A Helical Minibinder Against a Recombinase Catalytic Domain

The target is the catalytic domain of a resolvase/invertase-type recombinase from Actinomycetota, a family of enzymes that cut and rejoin DNA.

Target sequence: MQLRGLAFRAQRRSHRHRQATRKETTVWRVAIYAREAPGRAGQARLDRQVASLAAQVARQPGWCHVATYADQGAGAVRPGLSRMLADARSYFDLVVADGYGRLSPDHRELQALLAQLGGTGVQVVVLRPAAGRRFARLVANLALADLVGAAAR

Starting binder sequence: MSRSWENAVPADPEELENLYYLLLSLLRAAPSRRAGRRAAERFRREALDLGYTERDVRAVMRRAFRAAS

The predicted pose of the binder on its target:
């Protein structure tokens, strides 16, 4: 199996030592964000949303699911979102969600969230059906090119 | 026009939104306008290589540059 492939995500030490800029086993740390309506039915849908996103992340070479943040409700207080934003500088490189509306139903707020995450170097990827394989591959290709350029030291 | 049989496939509306927000994120993370233009050109090249149409990529780029400016 790819057990040794899974292990490569392990060490933030540069086990592997920042080597030459070849495309290889670079691992992206992925956080999932999920949100559904309150209540028992909402919780069940939330669990399914997380499981679906986790399965999709598991299919992407070089992605490692490291965190999950979740909320129920679209009110002003969304503790999962707040914790995700606080962690973004330290713990993950990508946020994946089922649709941009999961992050916010308000376009103005959504643009502010994207700017905040982008300012920390964290990118947002939507993996719902419309995202498709080519979109996920585009994200991976662009992220890899950035690592190669940034790692030029 | 040389290729109505090309492998490029039009993006549906949600995929267009995904492309837009991805590019907008890259532009807003760029430390300068020049870095942003380089990021956008890589986005364009990679997207075309993956089968997005030139028409869709151009539309996404126009929209993202307007929003980022």
């Amino acid at each position: 199996m790819q057990l040794r492939g899974l292990a490569f995500r392990a060490q933030r030490r540069s086990h592997r030592h920042r080597q030459a800029t070849r495309k290889e086993t670079t691992v992206w740390r992925v956080a999932i964000y999920a949100r559904e309506a309150p209540g028992r039915a909402g919780q069940a849908r939330l669990d399914r949303q997380v499981a679906s996103l986790a399965a999709q992340v598991a299919r992407q070479p070089g992605w490692c699911h490291v965190a999950t943040y979740a909320d129920q409700g679209a009110g002003a207080v969304r503790p999962g979102l707040s914790r995700m934003l606080a962690d973004a500088r330290s713990y993950f490189d990508l946020v994946v969600a089922d649709g941009y509306g999961r992050l916010s139903p308000d376009h103005r707020e959504l643009q502010a969230l994207l700017a905040q995450l982008g300012g920390t170097g964290v990118q947002v990827v939507v993996l719902r059906p419309a995202a498709g394989r080519r979109f996920a591959r585009l994200v991976a290709n662009l992220a890899l090119a950035d690592l190669v350029g940034a790692a030029a030291r | 026009m040389s290729r109505s049989w090309e492998n490029a496939v039009p993006a549906d509306p949600e995929e267009l939104e995904n492309l837009y927000y991805l590019l907008l994120s890259l532009l807003r993370a760029a430390p300068s306008r020049r870095a942003g233009r380089r990021a956008a050109e890589r986005f364009r090249r990679e997207a075309l290589d993956l089968g997005y149409t030139e028409r869709d990529v151009r539309a996404v780029m126009r929209r993202a540059f307007r929003a980022a400016s």

The site on the target combines two kinds of surface. One is greasy and partly aromatic: Y100, L110, L114, A131, F135, L138, V139 and L142, mostly on helices, with the strand residues V124 to V126 close by. The other is polar or charged: H107, Q111, Q123, R128, R134, N141 and D146. The 69-residue binder meets this surface with two helices and the loops beside them. In the starting design, the binder's first helix sets N18, L19 and L22 against the target's F135, Y21 against Y100, L110 and L114, and E15 in a salt bridge with R134. Its second helix brings R42 to D146 and E46 to N141.

Both the structures and the changes in binding described here are a computational model's predictions; none of them has been observed in an experiment. Each variant is compared with the parent, the best design so far.

1. Assuming the binder acquires F43W, the complex with the target is predicted to be about as stable as before, and the parent stays as it is. Position 43 lies on the binder's second helix, where F43 rests against the target's L138. W43 leans on the neighbouring L142 instead, while the binder's L22 loses its contact with V139. Both side chains are large, aromatic and greasy, which may be why one substitutes for the other at little cost.

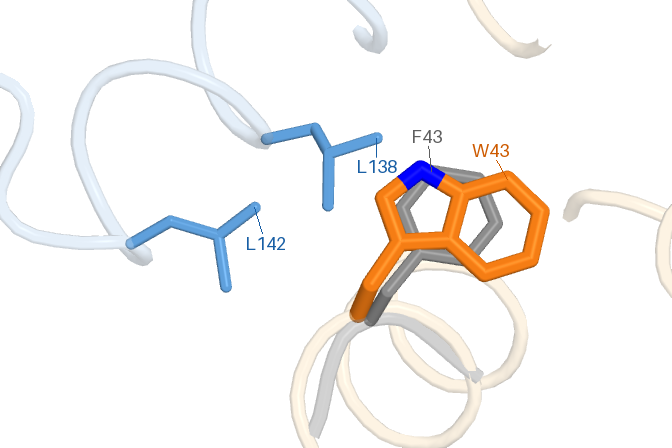
Close-up of F43W, with the old side chain in gray, the new one in orange and the target's L138 and L142 in blue. Only one of the repeated predictions is pictured each time, with dashes for its possible hydrogen bonds; only those that persist from model to model count as bonds in the text.

2. With E14I, N18V and Y52D together, the overall complex seems far more loosely bound in the prediction, so the parent is kept. In the parent, E14 only grazes the target's A130, N18 lies against F135, and the loop residue Y52 covers R134 and hydrogen-bonds to the backbone of F135. None of the three new side chains is placed reliably. D52 lacks the aromatic ring that covers R134, a plausible part of the loss, but the three effects cannot be separated.

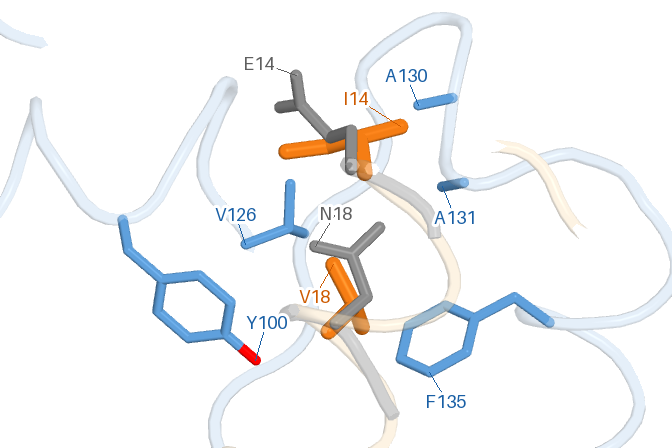
Close-up of N18V and E14I near the target's Y100, V126, A130, A131 and F135.

3. Carrying N18E, Y21R and L50N, the binder is predicted to associate with the target less readily than the parent does, and the parent stands. N18 touches the target's F135, Y21 fits among Y100, L110 and L114, and L50, on the second helix, lies along R137 and L138. The model gives no dependable position for any replacement. All three put charge or polarity next to largely greasy target residues, which probably hurts, though no single replacement can be blamed.

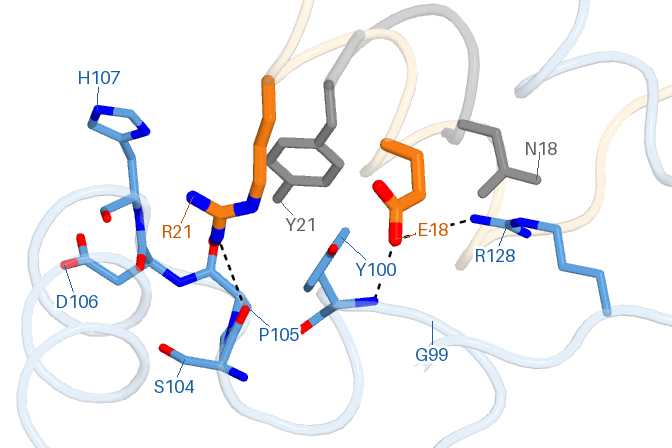
Close-up of Y21R and N18E beside the target's Y100, H107 and R128, among other residues.

4. The E15V mutation is predicted to compromise affinity for the target, and the parent is retained. E15, on the first helix, forms a salt bridge with the target's R134. V15 has no trustworthy placement, but valine carries no charge and so cannot form that bridge. As this is the only replacement, the result suggests that the acid at position 15 is useful.

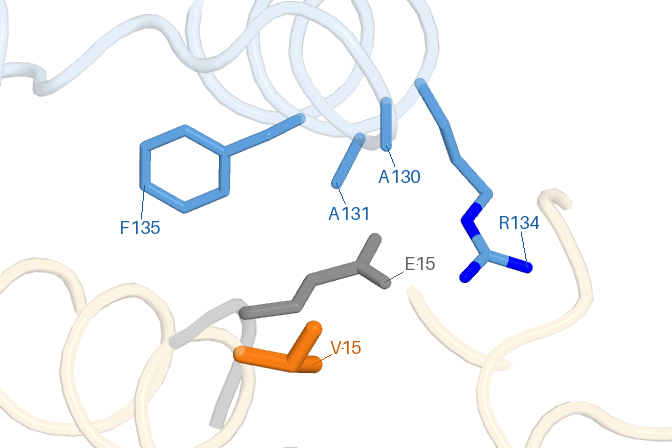
Close-up of E15V and the target's A130, A131, R134 and F135.

5. With D12S, N18L and R28Y, the binder is predicted to bind the target much more tightly, and this variant becomes the new parent. Position 12, in a loop, has no steady contact before or after. On the first helix, N18 touches only F135, whereas L18 reaches Y100, A131 and F135. R28 merely brushes Q111 and A115, while Y28 hydrogen-bonds to Q111 and lies against L114 and A115. Nearby, the binder's L24 gains Q111 and L26 gains Q123. The broader greasy contact probably helps, but the trial does not divide the credit.

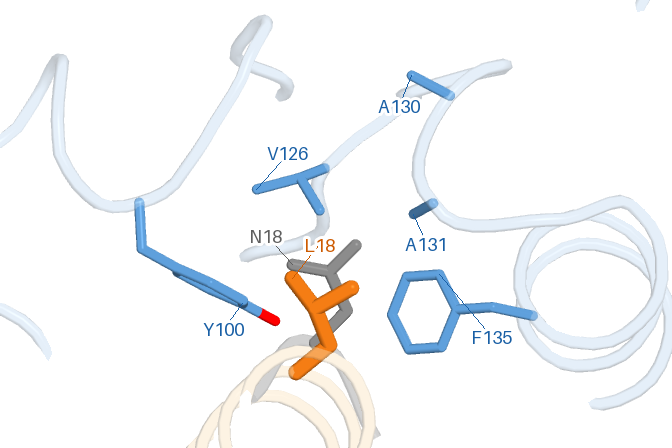
Close-up of N18L among the target's Y100, V126, A130, A131 and F135.

6. The A29H variant looks like a far worse binder than the parent in the model, and it is not carried forward. A29, near the end of the first helix, sits against the target's G121 and Q123. H29 keeps both contacts, adds V122, and its side chain hydrogen-bonds to the backbone of G121. The contacts therefore do not explain the loss; histidine's greater bulk may carry a cost that they do not show.

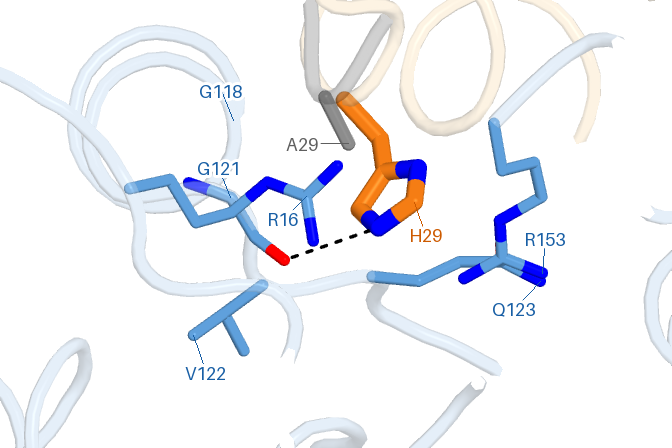
Close-up of A29H near the target's G121, V122 and Q123, among other residues.

7. Given V9E, the complex is predicted to be about as stable as before, and the parent remains unchanged. V9 lies in the loop ahead of the first helix, where its backbone hydrogen-bonds to the target's R134. E9 makes the same backbone bond. Because the side chain is not part of that contact, its identity probably matters little here.

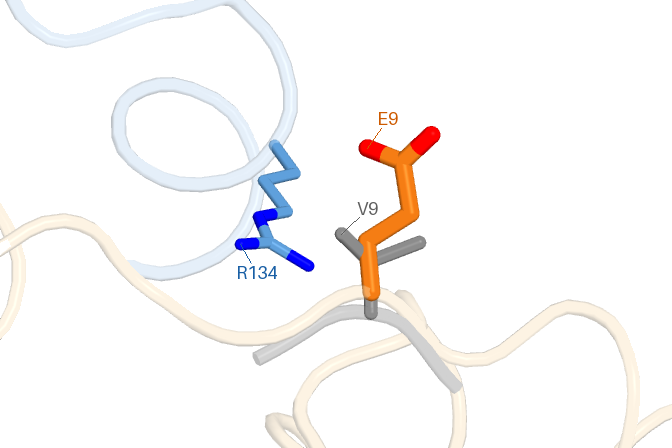
Close-up of V9E and the target's R134.

8. With E14K, E15K and F43Y, the overall complex seems far more loosely bound by the model's estimate, and the parent is kept. E14 has no steady contact, E15 bridges to the target's R134, and F43 rests on L138. No new side chain is placed with confidence. K15 would bring a positive charge towards the positive R134, a likely source of trouble, although the other two replacements may contribute.

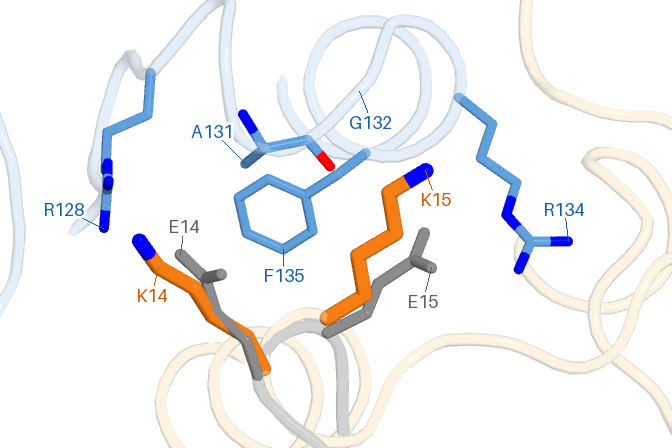
Close-up of E15K and E14K near the target's R128, A131, G132, R134 and F135.

9. Bearing E15I, E46I and G51A, the binder is predicted to associate with the target far less readily than the parent, which stays in place. E15 pairs with the target's R134, E46 hydrogen-bonds to N141 and also touches L142, and the backbone of the loop residue G51 bonds to R134. The replacements have no reliable positions. Isoleucine can offer neither glutamate's charge nor its hydrogen bonds, a probable handicap at positions 15 and 46; the share due to G51A is unknown.

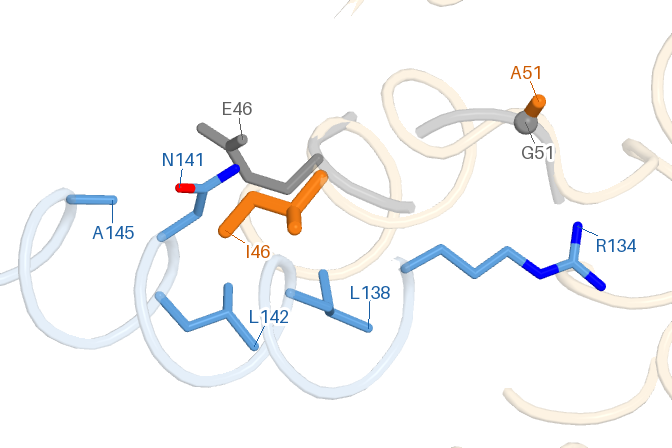
Close-up of E46I and G51A with the target's R134, L138, N141, L142 and A145.

10. The Y28W mutation is predicted to compromise affinity for the target severely, and the parent is retained. Y28 hydrogen-bonds to the target's Q111 and lies against L114 and A115; W28 holds no steady contact. The whole modelled pose shifts, and contacts from L18 to A131, L24 to Q111 and S25 to the backbone of V124 disappear, while E15 gains A131. Tryptophan is bulkier and lacks tyrosine's hydroxyl, so an aromatic ring alone seems not to be enough here.

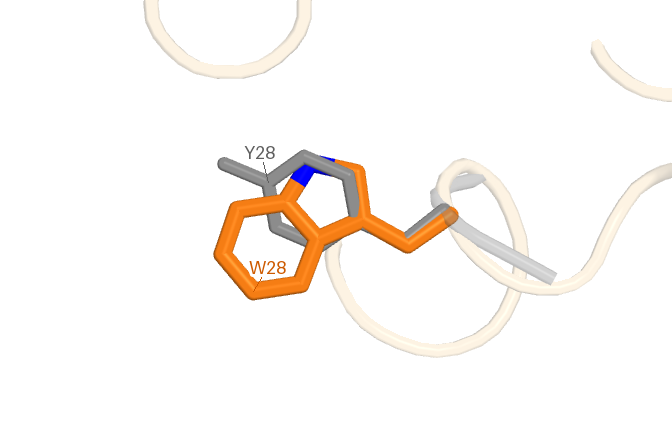
Close-up of Y28W, with no target residue close enough to be drawn.

11. With E15Q, L18K and L24F, the binder is predicted to bind the target much less tightly, and the parent stands. E15 bridges to the target's R134, L18 covers Y100, A131 and F135, and L24 touches Q111. None of the new side chains settles convincingly. Glutamine is uncharged and lysine brings charge to a greasy contact, so both may cost binding, but the trial does not show how much each matters.

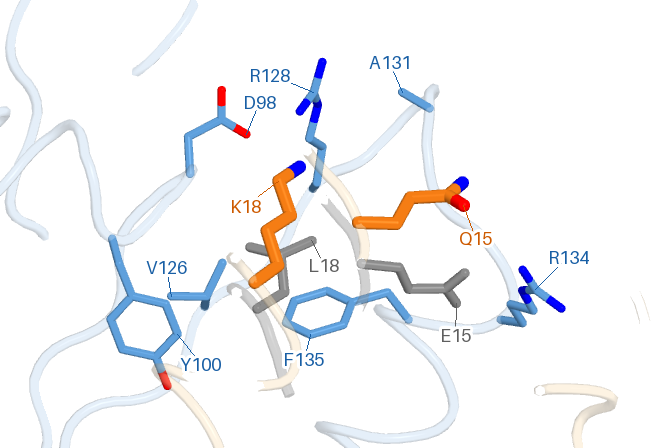
Close-up of L18K and E15Q near the target's Y100, A131, R134 and F135, among other residues.

12. The Y21E variant looks like a worse binder than the parent in the prediction and is set aside. Y21 touches the target's Y100, H107, L110 and L114 and hydrogen-bonds to H107. E21 finds new partners, with a salt bridge to R128, a backbone hydrogen bond to Y100 and contact with V126, but it leaves H107 and both leucines. Around it, L18 trades Y100 for V126, R128 and A130, and P10 and L22 lose backbone hydrogen bonds to R134 and Y100. The new salt bridge apparently does not repay the lost aromatic contact.

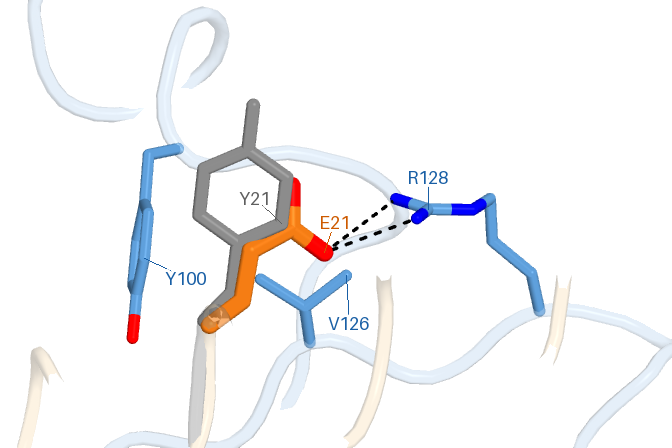
Close-up of Y21E and the target's Y100, V126 and R128.

13. Assuming the binder acquires L22N, A29L and L50I, the complex is predicted to be far less stable, and the parent is unchanged. L22 lies against the target's F135, L138, V139 and L142, and its backbone bonds to Y100. A29 touches G121 and Q123, and L50 touches R137 and L138. The new side chains lack dependable positions. Polar asparagine suits L22's greasy surroundings poorly, a likely contributor among three.

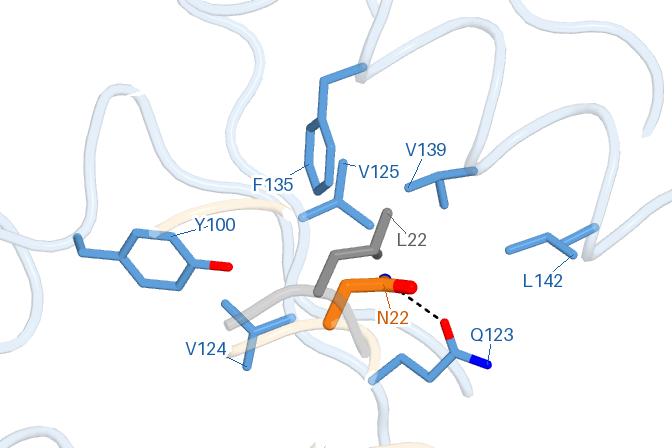
Close-up of L22N near the target's Y100, F135, V139 and L142, among other residues.

14. With E15Y, E17K and A47R, the overall complex seems far more loosely bound in the model, so the parent is kept. E15 bridges to the target's R134, E17 only skims H107, and A47, on the second helix, rests on L138. The replacements cannot be placed with confidence. Tyrosine has no negative charge to offer R134, which may account for part of the loss, while the long, charged R47 may account for some of the rest.

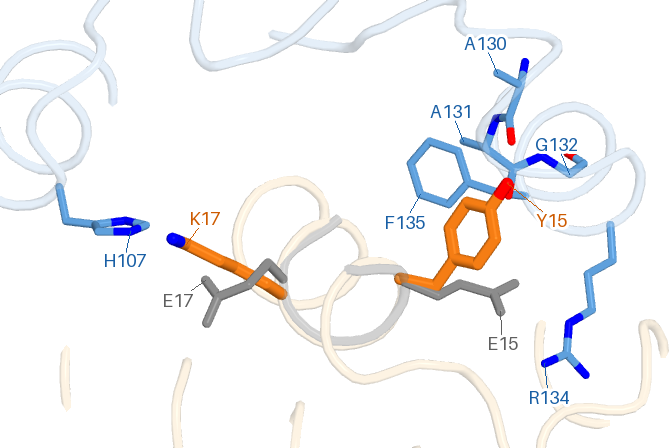
Close-up of E15Y and E17K near the target's H107, A130, A131, G132, R134 and F135.

15. With F43W, now made in the improved parent, the binder is predicted to associate with the target more readily, and the variant becomes the new parent. F43 rests on the target's L138; W43 only lightly touches L138 and L142. Elsewhere L18 gains V126 but loses A131, L19 loses F135, and L22 loses V139. The contacts do not explain the gain. The same replacement made no clear difference in the starting design, so its value seems to depend on its surroundings.

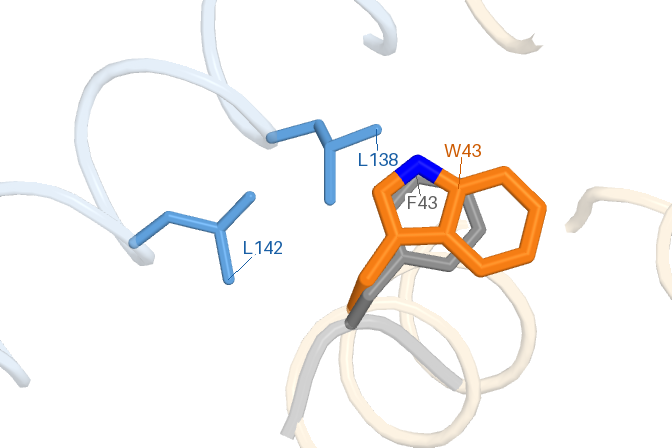
Close-up of F43W and the target's L138 and L142.

16. The combined L18F, A29L and Y52Q mutations are predicted to compromise affinity for the target severely, and the parent is retained. F18 keeps Y100 and F135 and gains P129 and V139, but loses V126 and R128. L29 keeps Q123 and adds G121. Q52 barely meets R134, where Y52 covers it and also bonds to the backbone of F135. L50 gains R134, yet V9 and P10 lose their backbone bonds to it, and L22 loses F135. Losing the aromatic ring at position 52 may contribute, but the blame remains shared.

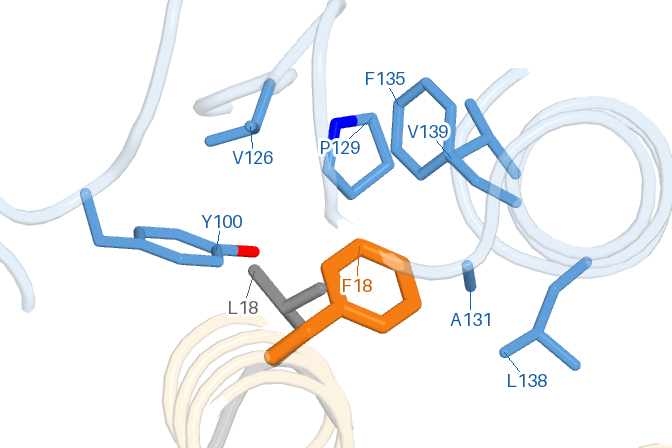
Close-up of L18F near the target's Y100, V126, P129, F135 and V139, among other residues.

17. With E17A, L24I and E46R, the binder is predicted to bind the target much less tightly, and the parent stands. E17 only skims the target's H107, L24 touches Q111, and E46 hydrogen-bonds to N141 while lying against L142. No replacement has a trustworthy position. R46 reverses the charge at a well-used contact, a possible cause, but the other two changes cannot be excluded.

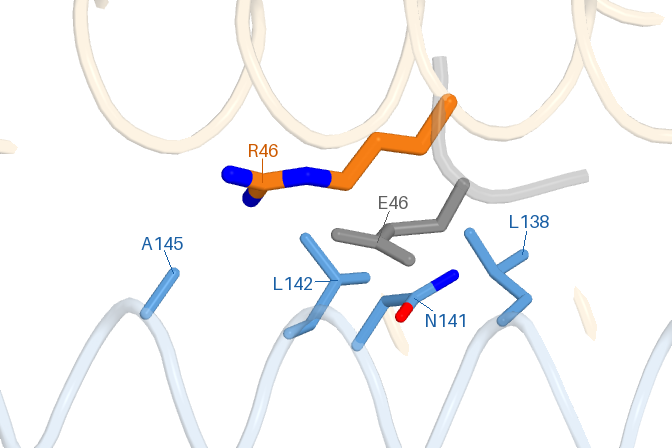
Close-up of E46R and the target's L138, N141, L142 and A145.

18. The L19K variant looks like a far worse binder than the parent in the prediction, and the parent is kept. L19, on the first helix, only lightly touches the target's F135 and L138, and K19 has no reliable position. Lysine's charge is a poor match for those greasy neighbours, which may explain the loss, though its size is surprising for so light a contact.

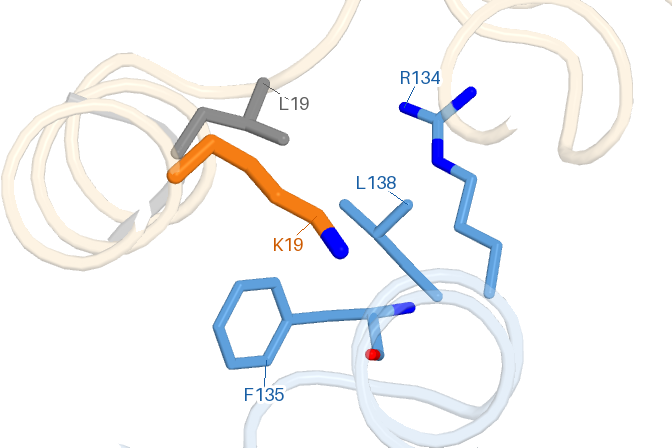
Close-up of L19K and the target's R134, F135 and L138.

The best design is therefore the variant from paragraph 15, which carries D12S, N18L, R28Y and F43W and is predicted to bind far better than the starting design.

Final binder sequence: MSRSWENAVPASPEELELLYYLLLSLLYAAPSRRAGRRAAERWRREALDLGYTERDVRAVMRRAFRAAS

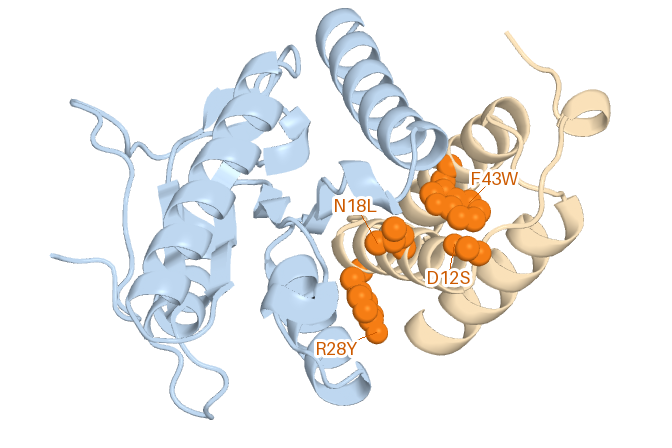
The whole final complex, with the target in pale blue, the binder in pale orange, and the side chains that differ from the start as orange spheres.

What this target wants from a binder, as far as the predictions show, is a greasy first helix framed by a few well-placed polar contacts. They favor an acid at position 15, facing the target's R134: valine alone weakens binding, and lysine, isoleucine, glutamine and tyrosine all appear in losing combinations. The loops also hold R134 through the backbones of V9, P10 and G51, and at position 9 the side chain seems free to vary.

Along the first helix, leucine at 18 belongs to the most improved combination, while other side chains there occur only in poorer company. Leucine at 19 is worth keeping, since lysine alone is costly. Tyrosine is favored at 21 and 28, where a ring and a hydrogen-bonding group work together; glutamate at 21 and tryptophan at 28 each fail alone. Position 29 favors small alanine over histidine, and leucine there has appeared only in losing combinations.

On the second helix, a large aromatic suits position 43, with tryptophan better only in the improved design. Glutamate at 46, meeting N141, and leucine at 50 look worth preserving, as does leucine at 22 on the first helix, but the evidence comes from combined changes. R42, paired with D146, is never tested. The main things to avoid are charge against the greasy patch around F135 and L138, loss of the acid facing R134, and the assumption that a new contact must mean tighter binding: H29 and E21 both gain contacts, yet both are predicted to bind less well.